Mutating an antibody Fv against RecX

The target was the regulatory protein RecX from Legionella geestiana, possibly a single domain of it: MSDDAYSCALRWLVRREYGAEELLKRLEAKGFGARAAREALDALQEQGYQSDVRFCEMLCRTRIRQGYGPRRIAGELRMLGVSPTLISAALNDAETDWEALARAVWEKKFSAEEAGDSPDSRARQQRFLLYRGFEADMVSRLLKT

The starting binder was an antibody Fv with heavy and light variable domains: VH: EVQLVQSGAEVKKPGESLKISCKGSGYDFSRSSLHWVRQAPGQRLEWMGSILPPIRFLAYNQKFKDRFVFSLDTSVSTAYLQISSLKAEDTAVYYCAREYNNHQPYWGQGTTVTVSS VL: DIQMTQSPSSVSASVGDRVTITCSASQGIRNLLNWYQQKPGKAPKLLIYHVSNLQSGVPSRFSGSGSGTDFTLTISSLQPEDFATYYCQYSNIKGSTFGGGTKLEIK

The two are predicted to dock like this:
Amino acid sequence: MSDDAYSCALRWLVRREYGAEELLKRLEAKGFGARAAREALDALQEQGYQSDVRFCEMLCRTRIRQGYGPRRIAGELRMLGVSPTLISAALNDAETDWEALARAVWEKKFSAEEAGDSPDSRARQQRFLLYRGFEADMVSRLLKT
Amino acid sequence: EVQLVQSGAEVKKPGESLKISCKGSGYDFSRSSLHWVRQAPGQRLEWMGSILPPIRFLAYNQKFKDRFVFSLDTSVSTAYLQISSLKAEDTAVYYCAREYNNHQPYWGQGTTVTVSS
Amino acid sequence: DIQMTQSPSSVSASVGDRVTITCSASQGIRNLLNWYQQKPGKAPKLLIYHVSNLQSGVPSRFSGSGSGTDFTLTISSLQPEDFATYYCQYSNIKGSTFGGGTKLEIK
Repeated sequence: MSDDAYSCALRWLVRREYGAEELLKRLEAKGFGARAAREALDALQEQGYQSDVRFCEMLCRTRIRQGYGPRRIAGELRMLGVSPTLISAALNDAETDWEALARAVWEKKFSAEEAGDSPDSRARQQRFLLYRGFEADMVSRLLKT
Repeated sequence: EVQLVQSGAEVKKPGESLKISCKGSGYDFSRSSLHWVRQAPGQRLEWMGSILPPIRFLAYNQKFKDRFVFSLDTSVSTAYLQISSLKAEDTAVYYCAREYNNHQPYWGQGTTVTVSS
Repeated sequence: DIQMTQSPSSVSASVGDRVTITCSASQGIRNLLNWYQQKPGKAPKLLIYHVSNLQSGVPSRFSGSGSGTDFTLTISSLQPEDFATYYCQYSNIKGSTFGGGTKLEIK
């Protein structure tokens, strides 16, 4: 009774947003069959309790707050099964200034280090920002100014 | 076809208690959240809280956590709002509303409560 | 906690006028913004759900727009039956918040 897939997923969704694929995987890990998990997801989507749109926006907001760039966020969302259309829409939100974010992340990590213009120091800074998921041309512009 | 029928108007004195019912029909009562909304005379709509039947999850507006108790009986498709230790400020119309996809397309007719000394 | 600020608090307008009512959220609420109409002595009536979706039976002169934190209800050509109070609402699985309301008076 309290163990059906629908109620289990609903308890999770009250705590936070989940992507559709993430929820299916978690239900199957709990021991529900794939059909039961799919039926639960369909019902939750019909009632509006699960939304990839809201999940995508929540994850983007969280990762931006953590200092990640668009390539890293897109990669994570793809791994979680979010559609390319939703990923594109979330990353192109007019309120997100990725260059400003990259600069803030760079300042937080490296402001205490005087960039003595050594090739090794600049390479390290570039690798860090690329690892954080900022675009290569953006990183190049930031490190020249 | 979806209907929410609330119990009738109440006239009460301060310190008394009351219990408002909201009976749903025409939909699966056991799967839809039910919301309680208050409106004092001439005032705005004020969300009081909700109950989500499948997991019996109660969400309260902090303002209404003490004297206001939500409950439900799915066997008769009825939700209840109990108010204890009534105060004059509890004079209001109380609505129940059925949730669908993060909005409420169906509302009860309202229960008018008058608390007078 | 999300606060909903609605303006104006009241407006007087003539039949045929275009009326605009705004609603601001204290933080981003995506598209979880609904609009209700309430006439004296009646329960609220859903007009628009999720920013811009017109509820069945609602006249097309009503429309909604906005995103994020700022939202607008528009009545393109005011009719005598539109005299009412209008409320915006944020609502999700965890809870709901109504705006302060806008009383529309028709002259």

Residues are numbered sequentially along each chain, not by an antibody scheme. Binder residues are marked heavy or light, and all others belong to the target. Every structure and every effect on binding described here came from computation, not experiment.

The site was mostly helical. One stretch supplied Tyr6, Ser7, Leu10, Arg11, Leu13, Val14 and Arg15, a mix of nonpolar, polar and basic side chains. Another ran from Ala43, Glu46 and Gln47 through the loop residues Gly48 and Tyr49 to Arg54 and Glu57. The starting antibody, which could not be placed on the target with confidence, served as the first lead, and each round made one mutation in the current lead.

In round 1, heavy Asn102→Phe gave a gain in predicted affinity. With asparagine at this CDR-H3 position there had been no dependable pose, whereas phenylalanine lay against Tyr49 and Arg54. An aromatic ring offers a broad face to both a tyrosine and an arginine, and this probably gave the loop an anchor. The variant became the current lead.

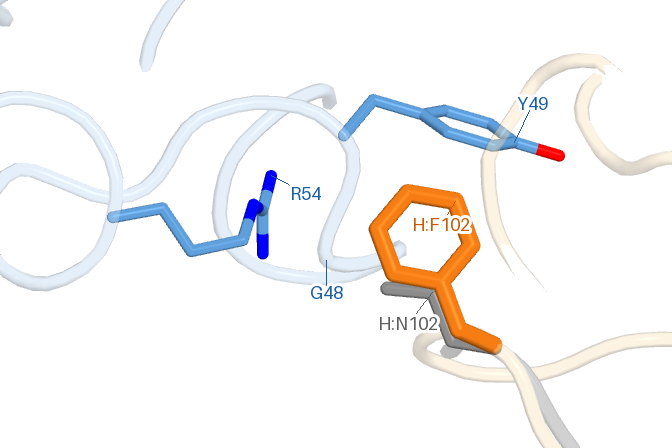
Heavy Asn102→Phe beside Gly48, Tyr49 and Arg54, with the old side chain in gray, the new one in orange and target residues in blue. These views use one predicted model apiece and draw its polar contacts as dashes; the text counts only contacts that most of the models share.

Round 2, heavy Arg98→Lys, was probably a wash for binding. The arginine, at the base of CDR-H3, had only grazed Gln47, and lysine kept no lasting contact with the target. There was apparently little to lose, and the lead stayed as it was.

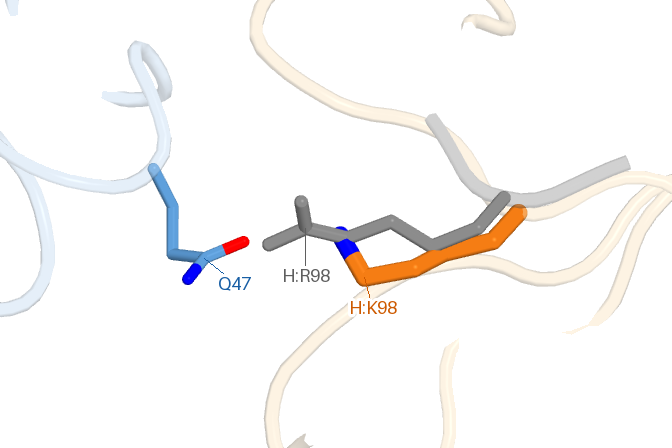
Heavy Arg98→Lys, shown with target Gln47.

In round 3, the model suggested that heavy Ser33→Glu left affinity far lower than before. The serine, in CDR-H1, had been joined to Tyr49 by a backbone hydrogen bond, and the variant had no reliable pose. A side-chain change need not break a backbone bond, so the likelier problem was fitting a longer, charged group so close to the tyrosine. Serine was kept.

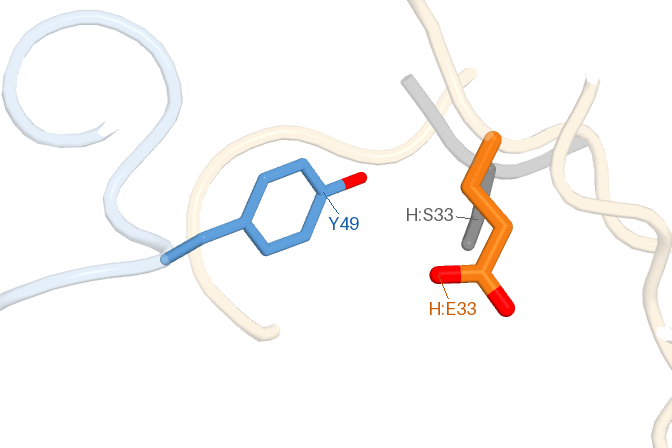
Heavy Ser33→Glu near Tyr49, with the variant laid onto the earlier design's pose.

Heavy Ile55→Val, in round 4, seemed to hurt predicted binding. From CDR-H2, isoleucine had rested on Ser7, Leu10 and Arg11, while valine only brushed Ser7. Valine is just one carbon smaller, but that extra reach appeared to matter for covering this helix. The mutation was dropped.

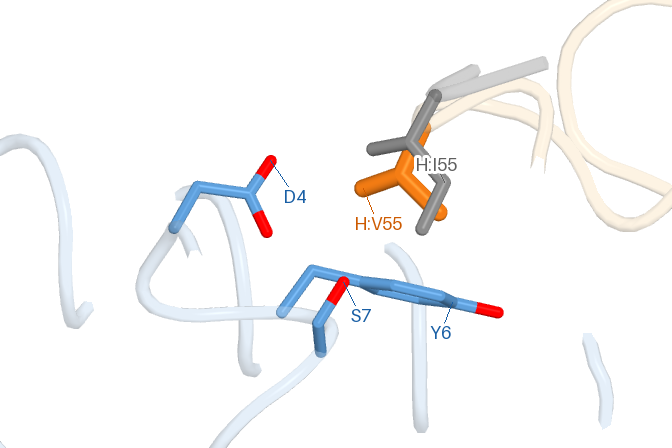
Heavy Ile55→Val with Asp4, Tyr6 and Ser7, the old binder laid onto the new pose.

In round 5, heavy Arg98→Tyr was predicted to be neutral for this binder. Tyrosine gave up the faint touch on Gln47 and found no stable contact of its own, although heavy Asn101 now leaned on Gln47. With arginine, lysine and tyrosine all faring alike, this position seemed to contribute little directly. The lead was unchanged.

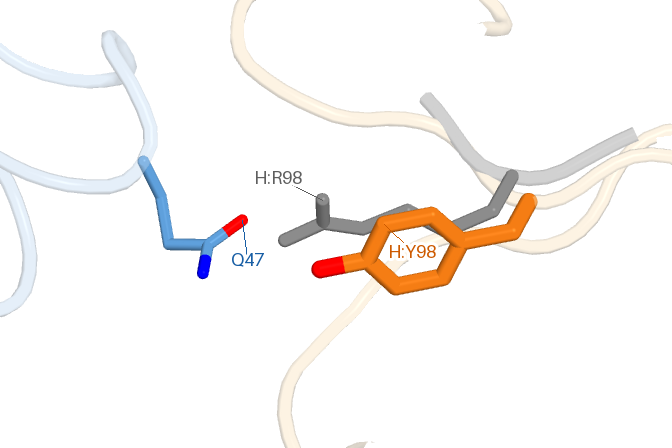
Heavy Arg98→Tyr, shown with target Gln47.

Round 6, heavy Leu52→Tyr, brought a large loss in predicted affinity. This CDR-H2 leucine had sat against both Leu10 and Tyr49, linking the two stretches of the site. With tyrosine, the model could not settle on a pose. A larger, rigid ring with a polar tip probably did not fit the space that leucine filled, and leucine stayed.

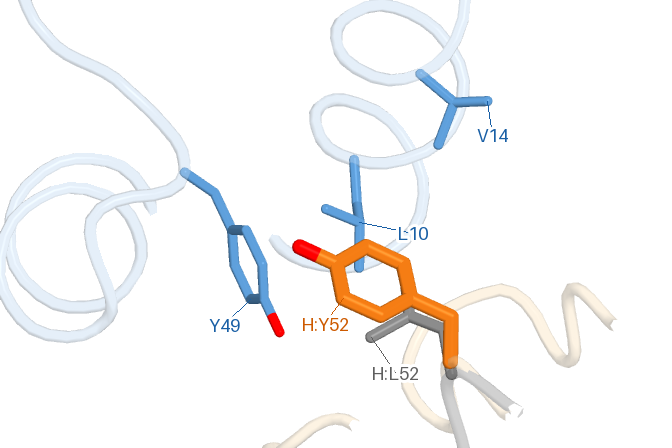
Heavy Leu52→Tyr among Leu10, Val14 and Tyr49, with the variant laid onto the earlier design's pose.

Heavy Asn101→Gln, in round 7, was a probable improvement in binding. The asparagine, in CDR-H3, had shared a backbone-to-backbone hydrogen bond with Gln47 and touched Gly48. Glutamine, one methylene longer, instead hydrogen-bonded to the backbone of Glu46 and lay along Gln47. Elsewhere, heavy Glu99 gained a hydrogen bond to Tyr49, and light Arg30 was no longer close to the like charge of Arg61. The benefit may therefore have come from a wider resettling as well as from the longer amide. This variant became the current lead.

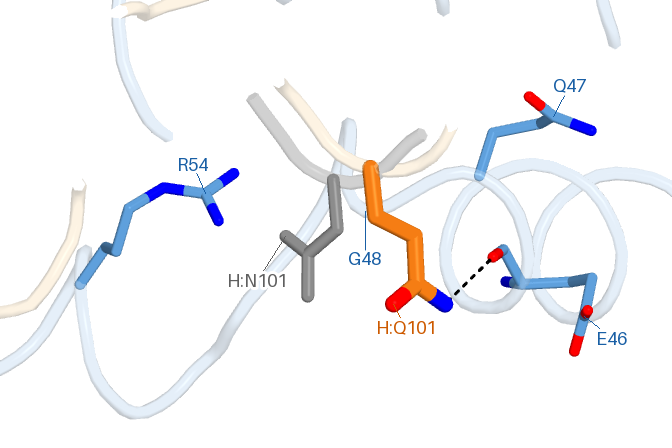
Heavy Asn101→Gln with Glu46, Gln47, Gly48 and Arg54.

In round 8, the model put affinity far lower after heavy Tyr100→Phe. This CDR-H3 tyrosine had hydrogen-bonded to Glu46, whereas phenylalanine made only glancing contact with Gln47. Light Arg30 also returned to the vicinity of Arg61. The two rings differ only by a hydroxyl, a good donor to a carboxylate, so its bond to Glu46 probably helped hold the pose. Tyrosine was retained.

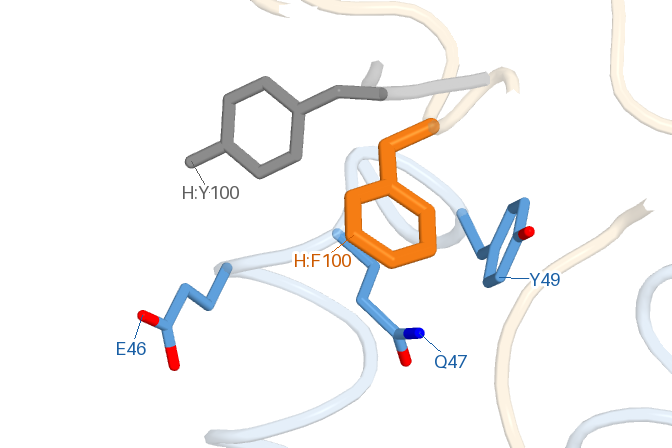
Heavy Tyr100→Phe with Glu46, Gln47 and Tyr49.

Light Lys94→Arg, in round 9, looked neutral for predicted binding. The lysine, in CDR-L3, had skimmed Val14 and Arg15. Arginine hydrogen-bonded to the backbone of both and lay against Arg15. The added contacts did not explain the flat result, though ordering a flexible, charged side chain can cost as much as it returns. The lead kept lysine.

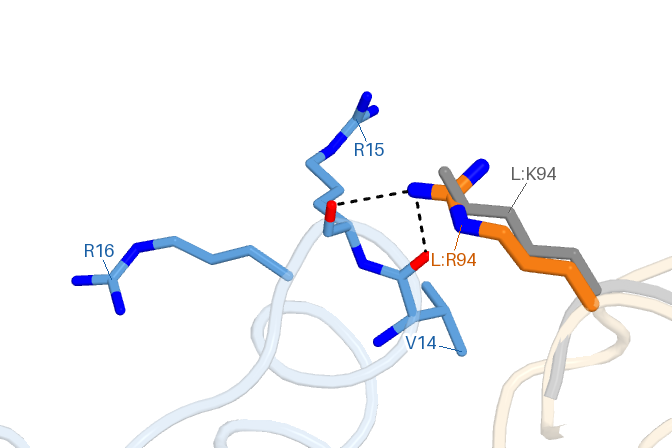
Light Lys94→Arg with Val14, Arg15 and Arg16.

In round 10, light Ile93→Lys was predicted to hinder binding severely. The isoleucine, also in CDR-L3, had nestled against Leu13, Val14 and Tyr49. Lysine formed a hydrogen bond to the Leu13 backbone and a salt bridge with Glu17, but brought its positive charge near Arg54. The new polar bonds apparently could not pay for that repulsion and the lost hydrophobic packing. The mutation was set aside.

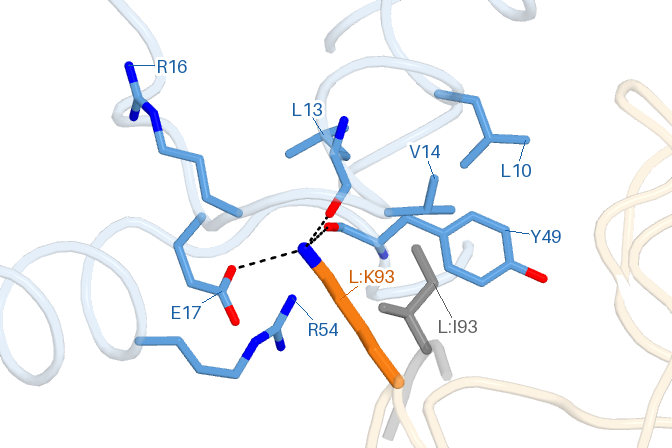
Light Ile93→Lys with Leu10, Leu13, Val14, Arg16, Glu17, Tyr49 and Arg54.

Round 11, heavy Ile55→Arg, caused a steep fall in predicted affinity. In the current lead, isoleucine covered Ser7, Leu10, Arg11 and Val14, and with arginine no trustworthy pose emerged. The mutation would have put a charge over nonpolar surface and next to Arg11. Taken with the valine result, this suggested that the position needed a side chain both hydrophobic and large enough. Isoleucine stayed.

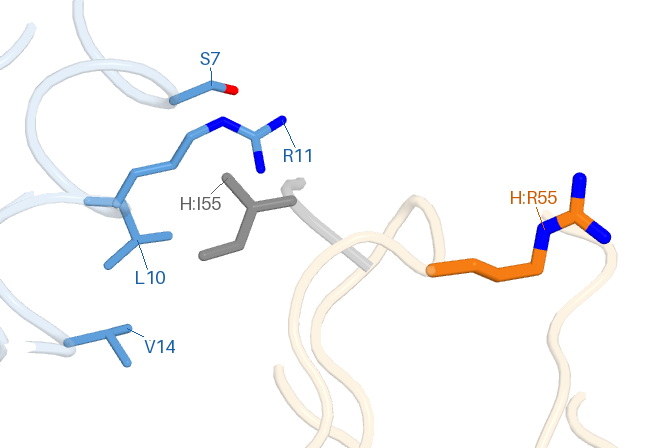
Heavy Ile55→Arg with Ser7, Leu10, Arg11 and Val14, the variant laid onto the earlier design's pose.

Heavy Phe102→His, in round 12, was a probable and serious impairment of binding. Phenylalanine had been lying on Gly48 and Tyr49, and histidine, like the original asparagine, left the complex without a well-defined pose. Histidine is aromatic but smaller and more polar, so a nonpolar face probably mattered more than simply having a ring. Phenylalanine was kept.

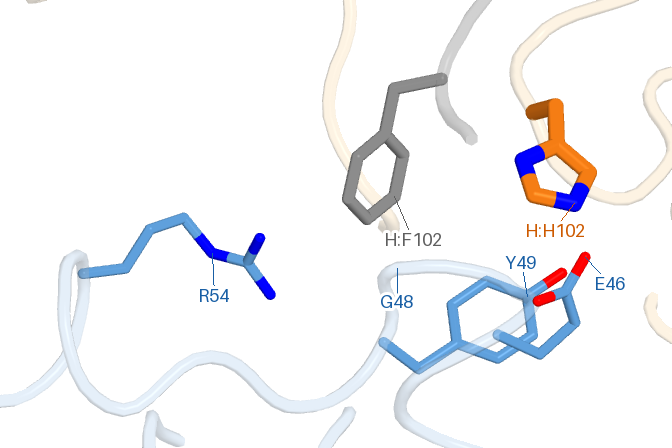
Heavy Phe102→His with Glu46, Gly48, Tyr49 and Arg54, the variant laid onto the earlier design's pose.

In round 13, the model suggested that light Arg30→Ser raised affinity. The arginine, in CDR-L1, had pressed against Glu57 and formed a salt bridge with it. Serine touched Arg54 instead, and light Leu32 also came to rest on Arg54, while heavy Glu99 lost its hydrogen bond to Tyr49. Removing a long positive side chain from the neighborhood of Arg54 and Arg61 may have let the loop sit closer, outweighing both lost bonds. The variant became the current lead.

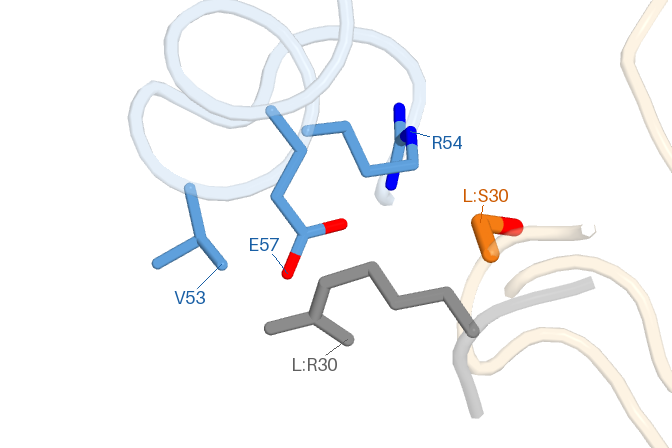
Light Arg30→Ser with Val53, Arg54 and Glu57.

Heavy Glu99→Met, in round 14, appeared to hurt predicted binding badly. The glutamate had only a marginal contact with Tyr49, and methionine had no persistent one. Its CDR-H3 neighbors changed more: heavy Tyr100 and heavy Gln101 both lost their hydrogen bonds to Glu46, and heavy Phe102 came off Tyr49. New contacts from light Ser30 to Glu57 and from light Lys94 to Val14 did not compensate. Glutamate may have been supporting the shape of the loop, and it was retained.

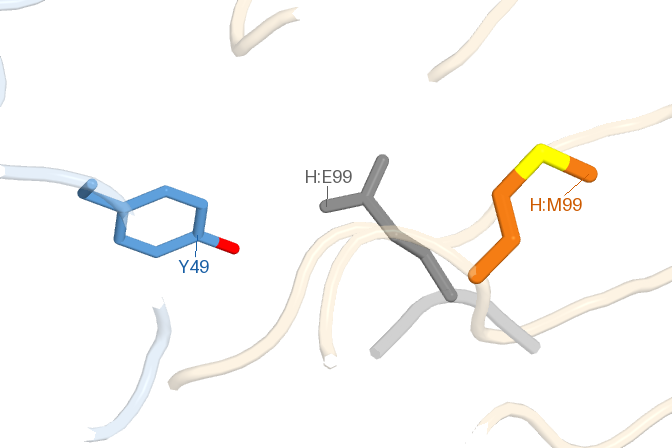
Heavy Glu99→Met, shown with target Tyr49.

Round 15 tried light Lys94→Arg again, now alongside light Ser30, and it was predicted to leave binding about the same. Lysine had rested on Arg15, while arginine hydrogen-bonded to the Val14 backbone. In both backgrounds, the two basic residues seemed interchangeable, and the lead did not change.

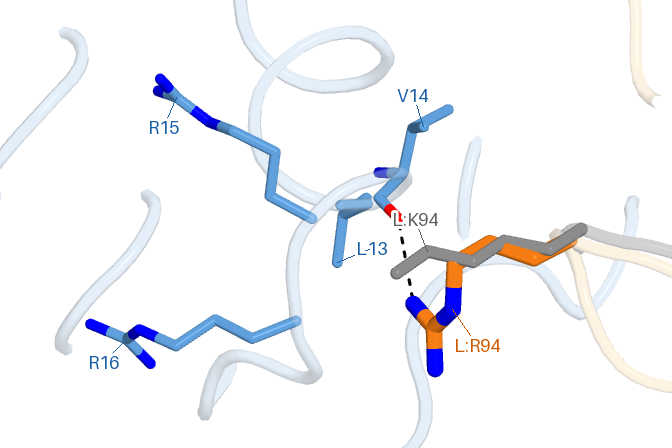
Light Lys94→Arg with Leu13, Val14, Arg15 and Arg16.

The best design overall came from round 13 and carried heavy Asn101→Gln, heavy Asn102→Phe and light Arg30→Ser. Its predicted binding was far better than that of the start, although the modelled interface was only moderately confident.

Its sequence was: VH: EVQLVQSGAEVKKPGESLKISCKGSGYDFSRSSLHWVRQAPGQRLEWMGSILPPIRFLAYNQKFKDRFVFSLDTSVSTAYLQISSLKAEDTAVYYCAREYQFHQPYWGQGTTVTVSS VL: DIQMTQSPSSVSASVGDRVTITCSASQGISNLLNWYQQKPGKAPKLLIYHVSNLQSGVPSRFSGSGSGTDFTLTISSLQPEDFATYYCQYSNIKGSTFGGGTKLEIK

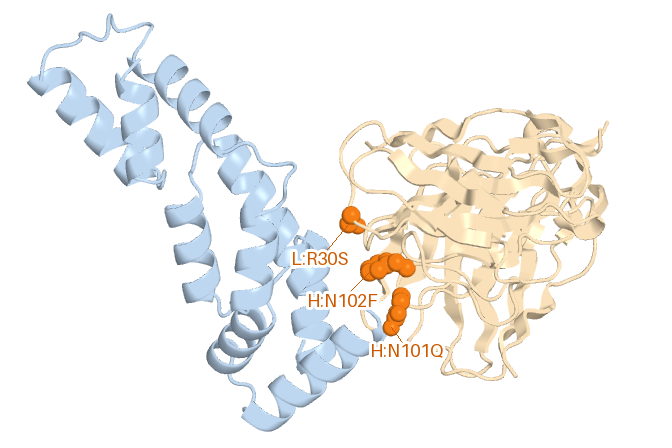
The whole final complex, with the target in pale blue, the binder in pale orange and the side chains that differ from the start as orange spheres.

For this target, the predictions favored well-fitted hydrophobic side chains over Leu10, Leu13, Val14 and Tyr49: leucine at heavy 52, isoleucine at heavy 55 and light 93, and phenylalanine at heavy 102. Heavy Arg31, Pro54 and Phe57 added contacts along the same helix but were never varied. At Glu46, the predictions favored two hydrogen bonds, from the hydroxyl of heavy Tyr100 and from heavy Gln101, with heavy Glu99 kept as a likely support. Serine was preferred at heavy 33 and light 30, while heavy 98 and light 94 tolerated the replacements tried.

The changes to avoid, by these predictions, were charges on the hydrophobic patch or crowded against Tyr49, long positive side chains near Arg54, extra bulk at heavy 52, and smaller side chains at heavy 55 or 102. A salt bridge was no guarantee of better predicted binding, especially when it came at the expense of close packing.